Interviewer: The surface this nanobody covers is a patch of strands and loops on a cupin type-2 domain-containing protein from Gammaproteobacteria.

The target is: MFNYTLYENLLEEIEIPRVGITSRPLYQGDKVRAVIFGFAENEEMTEHTASSPAIVQVLEGECIFTFDQEPRTMTPGSWAIMDAKMPHSIQATKPLKFLLHLLKDNQ

The starting nanobody is: QVQLVESGGGLVQAGGSLRLSCAASGFDYYKGAMAWFRRAPGKEREFVAYIRLRDGSAEYTDSVKGRFTISRDHAKNTVSLQMNSLRPEDTAVYYCAKIYWIGVKPGYYWGQGTRVTVSA

How do they meet?

Designer: All structures and outcomes here are computed predictions, not laboratory measurements. The binder's CDR1 and CDR2 face the target's acidic E43 and E44 and its loop around R18 and V19. CDR3 lies against a largely hydrophobic area, including target I21, F37, M45 and L100.

Interviewer: What does W101V do in CDR3?

Designer: The mutant ranks far worse than the start. W101 rests against target I21, M45 and H48, and with valine no reliable pose emerges. The small side chain probably cannot replace the broad ring.

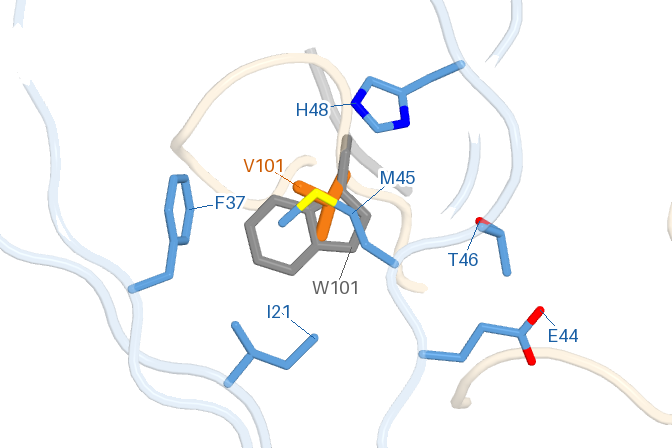
W101V overlaid on the earlier pose near target I21, M45 and H48, with the old side chain gray, the new one orange and target residues blue. These views use one predicted model apiece and draw its polar contacts as dashes; the text follows the consensus of the predictions, so the two can differ.

Interviewer: And R52K, in CDR2?

Designer: Predicted binding is greatly reduced. R52 forms a salt bridge with target E43, hydrogen-bonds to the E41 backbone and leans on N42. The lysine mutant cannot be placed confidently, suggesting that positive charge alone is not enough.

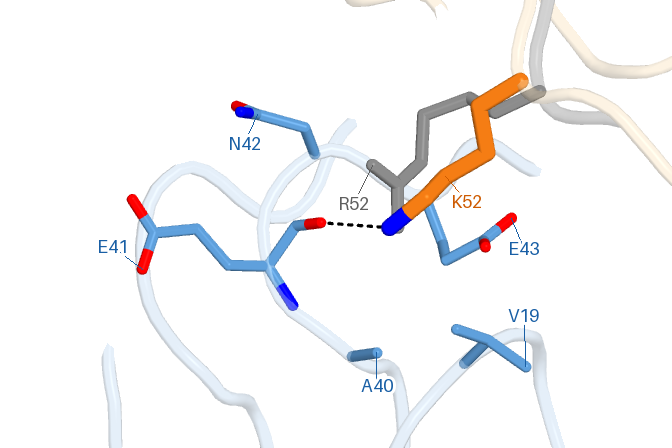
R52K beside target E41, N42 and E43.

Interviewer: What about R52A?

Designer: It also ranks far worse, with no dependable pose. Alanine has no polar side chain to offer target E41, N42 or E43, which may explain the loss. The start remains the current lead.

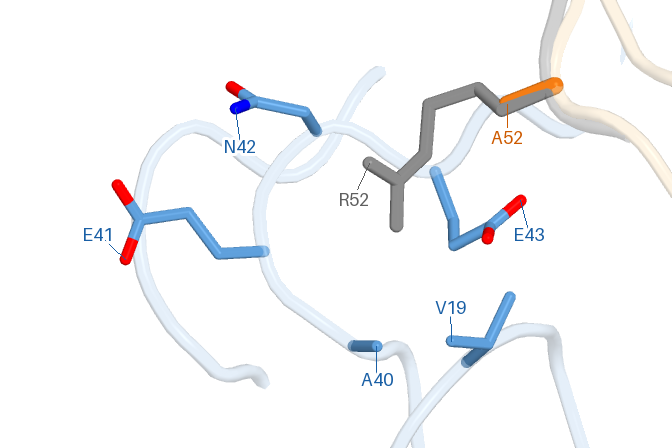
R52A overlaid on the earlier pose, near target E41, N42 and E43.

Interviewer: How does G103D fare in CDR3?

Designer: It is predicted to bind more tightly and becomes the current lead. Glycine only grazes target H48 and T49. Aspartate makes a backbone-to-backbone hydrogen bond with T49 and hydrogen-bonds to both the backbone and side chain of target S51. A short hydrogen-bond acceptor seems well suited to this polar loop.

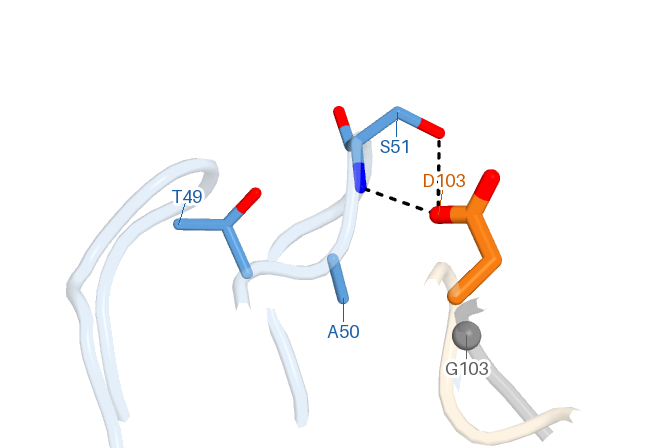
G103D beside target T49, A50 and S51.

Interviewer: With D103 in place, what does W101R do?

Designer: It underperforms badly in silico, and its placement is uncertain. Arginine is long, but like valine it lacks the wide aromatic face that target I21, M45 and H48 appear to favor.

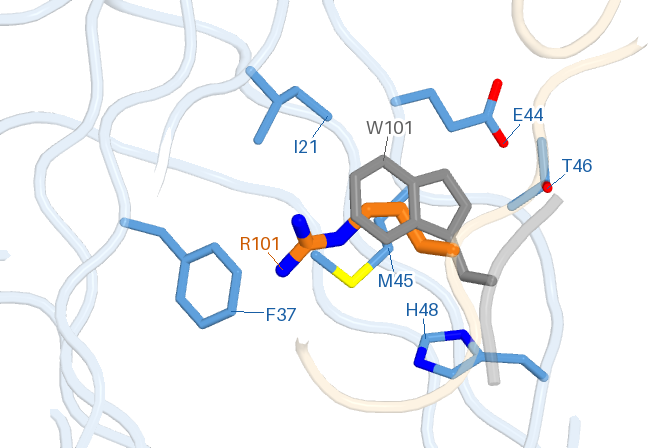
W101R overlaid on the earlier pose, near target I21, M45 and H48.

Interviewer: And R52H?

Designer: That mutant is far inferior by the score and has no convincing pose. Histidine can hydrogen-bond, but its rigid ring may present its polar atoms poorly to target E41 through E43, where arginine sits.

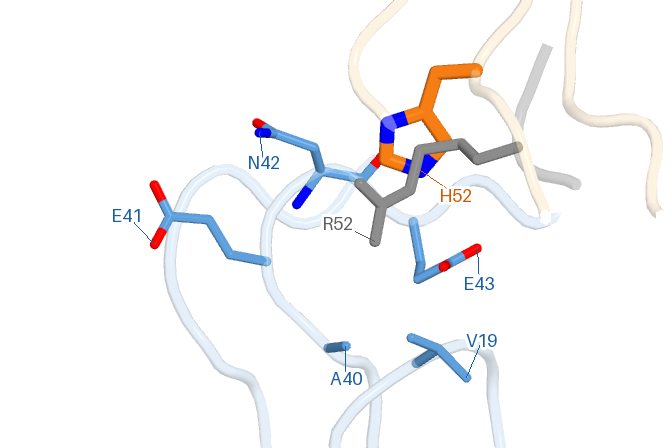
R52H beside target E41, N42 and E43.

Interviewer: What happens with R52W and E59S together?

Designer: The pair ranks far worse, leaving no trustworthy complex. Tryptophan puts bulk where R52 meets target E43, while serine removes the charge that binder E59 pairs with target R18 as it rests on V19. Either mutation, or both, could be responsible.

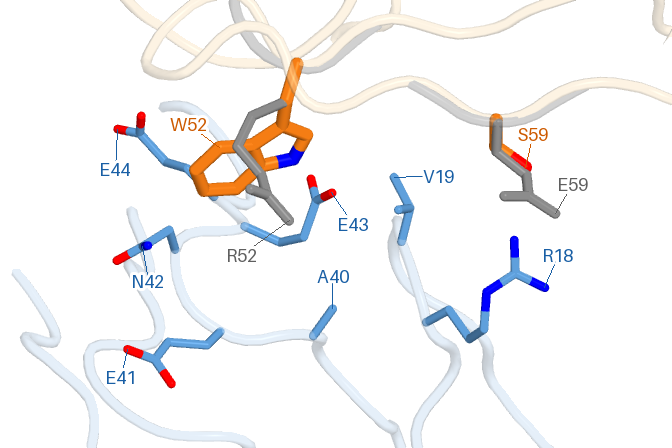
R52W and E59S overlaid on the earlier pose, near target R18, V19 and E43.

Interviewer: What about V104F in CDR3?

Designer: Predicted binding is greatly improved, and F104 joins D103 in the current lead. Valine touches target F37, L100 and L102. Phenylalanine keeps those, reaches M45, A50, A54, M82, H88, I90 and F98, and adds a backbone hydrogen bond to H48. The ring apparently fills a mostly hydrophobic pocket, outweighing the lost contact between binder K31 and target E44.

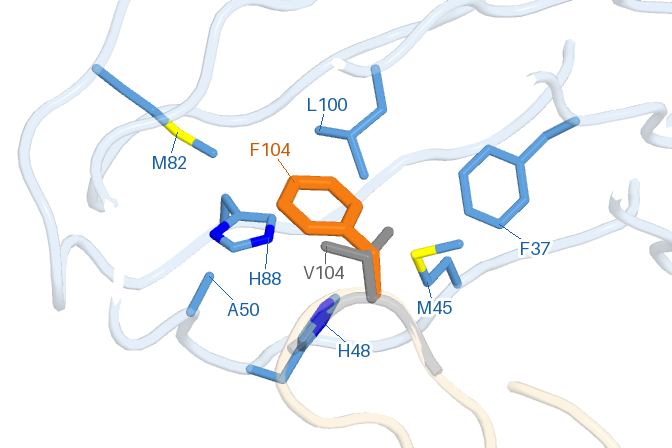
V104F among target F37, M45, M82, H88 and L100.

Interviewer: And S57I in CDR2 with I99P in CDR3?

Designer: This mutant is predicted to bind more weakly. S57 sits against target V19, which isoleucine only brushes. Position 99 has no lasting target contact either way, yet binder F104 loses touch with target I90. Proline might reshape CDR3, but the effects of the two mutations cannot be separated.

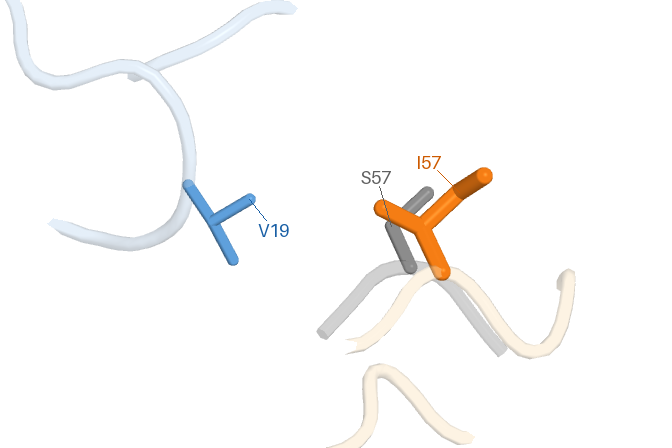
S57I beside target V19.

Interviewer: What does D55S do in CDR2?

Designer: It ranks far worse. D55 merely skims target N42, and serine makes no stable contact, which hardly explains so large a drop. Nearby, however, binder Y50 loses target V19 and G20, and binder R52 loses its bond to the target's E41 backbone. D55 may help hold CDR2 in shape.

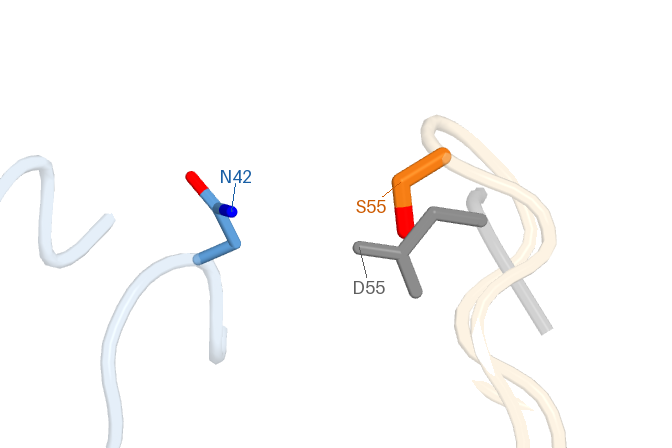
D55S beside target N42.

Interviewer: And D55N?

Designer: Predicted binding is reduced. Asparagine skims target N42 just as aspartate does, and binder R54 gains contact with target Q91. But binder Y50 loses target G20, and binder R52 and A58 lose their hydrogen bonds to target E41 and R18, respectively. Since the shape is nearly preserved, aspartate's charge probably matters.

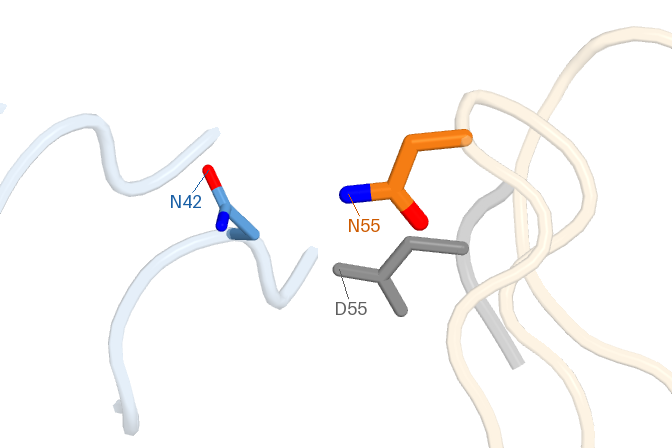
D55N beside target N42.

Interviewer: How does F104R compare with the current lead?

Designer: It is predicted to bind far more weakly, with no credible pose. Phenylalanine nestles among target F37, M82, L100 and their neighbors, and burying a charge in such oily surroundings is likely to be costly.

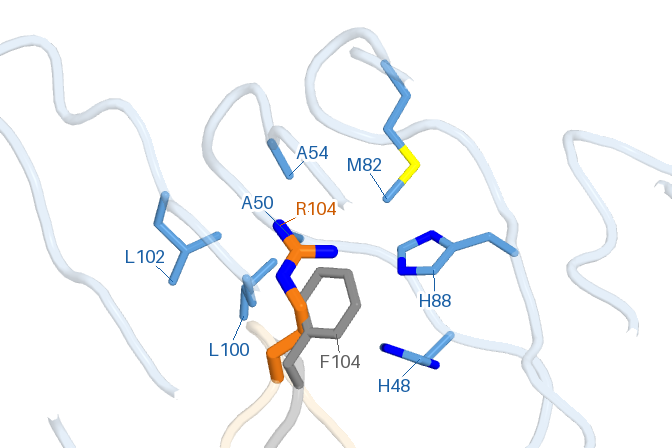
F104R near target H48, M82, H88 and L100.

Interviewer: What about D103P?

Designer: It underperforms severely in silico, and the complex becomes uncertain. Proline has neither a carboxylate nor a backbone NH, and it constrains the loop, so it presumably cannot reproduce aspartate's hydrogen bonds with target T49 and S51.

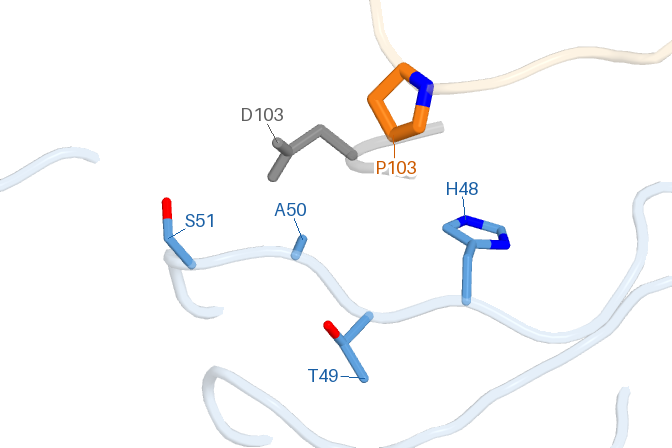
D103P beside target H48, T49, A50 and S51.

Interviewer: And R54S with S57A, both in CDR2?

Designer: The mutant ranks better, and both mutations enter the current lead. Position 54 trades a glancing contact with target Q91 for one with N42, while alanine at 57 stays against target V19. Binder K31 also gains a salt bridge with target E44, the partner R54 has in the starting design. That may account for the gain, though neither mutation can be credited alone.

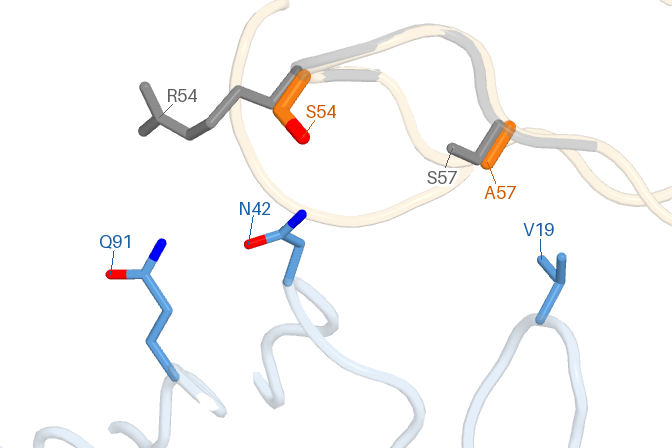
R54S and S57A with target V19, N42 and Q91.

Interviewer: On that background, what does R52N do?

Designer: Predicted binding is essentially unchanged, so the current lead keeps R52. Asparagine gives up the salt bridge with target E43 and the bond to E41, but it hydrogen-bonds to E43 and the N42 backbone. Binder D55 also gains a hydrogen bond to target N42. Well-placed polar groups can apparently stand in for the charge, although the other mutations at 52 sit on different backgrounds.

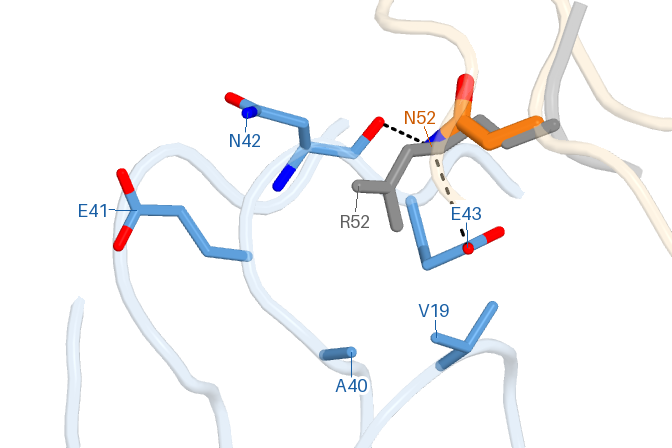
R52N beside target E41, N42 and E43.

Interviewer: And K31R, in CDR1?

Designer: It ranks about the same, and K31 stays. Lysine and arginine each form a salt bridge with target E44, so either positive side chain seems to serve.

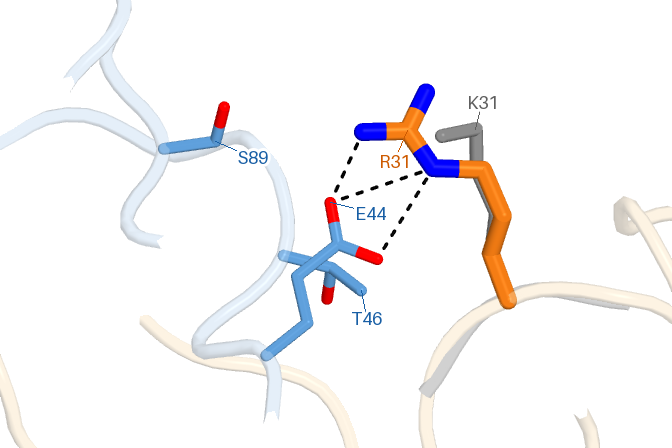
K31R near target E44, T46 and S89.

Interviewer: Which design comes out best overall?

Designer: The one carrying R54S, S57A, G103D and V104F, which ranks far better than the start and has a confidently predicted interface.

Its sequence is: QVQLVESGGGLVQAGGSLRLSCAASGFDYYKGAMAWFRRAPGKEREFVAYIRLSDGAAEYTDSVKGRFTISRDHAKNTVSLQMNSLRPEDTAVYYCAKIYWIDFKPGYYWGQGTRVTVSA

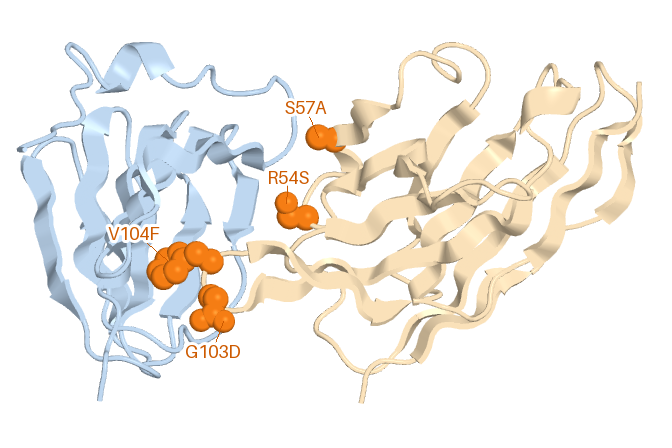
The whole final complex, with the target pale blue, the binder pale orange and the side chains that differ from the start as orange spheres.

Interviewer: So what does this target want from a binder?

Designer: In CDR3, the predictions favor aromatic side chains: W101 against target I21, M45 and H48, and F104 in the pocket lined by target F37, M82 and L100. Between them, they favor D103 for its hydrogen bonds to target T49 and S51.

On the polar side, they favor arginine at binder position 52 facing target E43, with asparagine comparable in the final background, and lysine or arginine at 31 facing target E44. Aspartate is preferred at 55 despite its scant contact, and the small S54 and A57 are favored as a pair. Binder Y50 and E59 cover the target loop around R18 and V19, though no mutant isolates their contributions.

The predictions disfavor valine or arginine at 101, arginine at 104, proline at 103, serine or asparagine at 55, and lysine, alanine or histidine at 52. They also argue against pairing R52W with E59S, or S57I with I99P.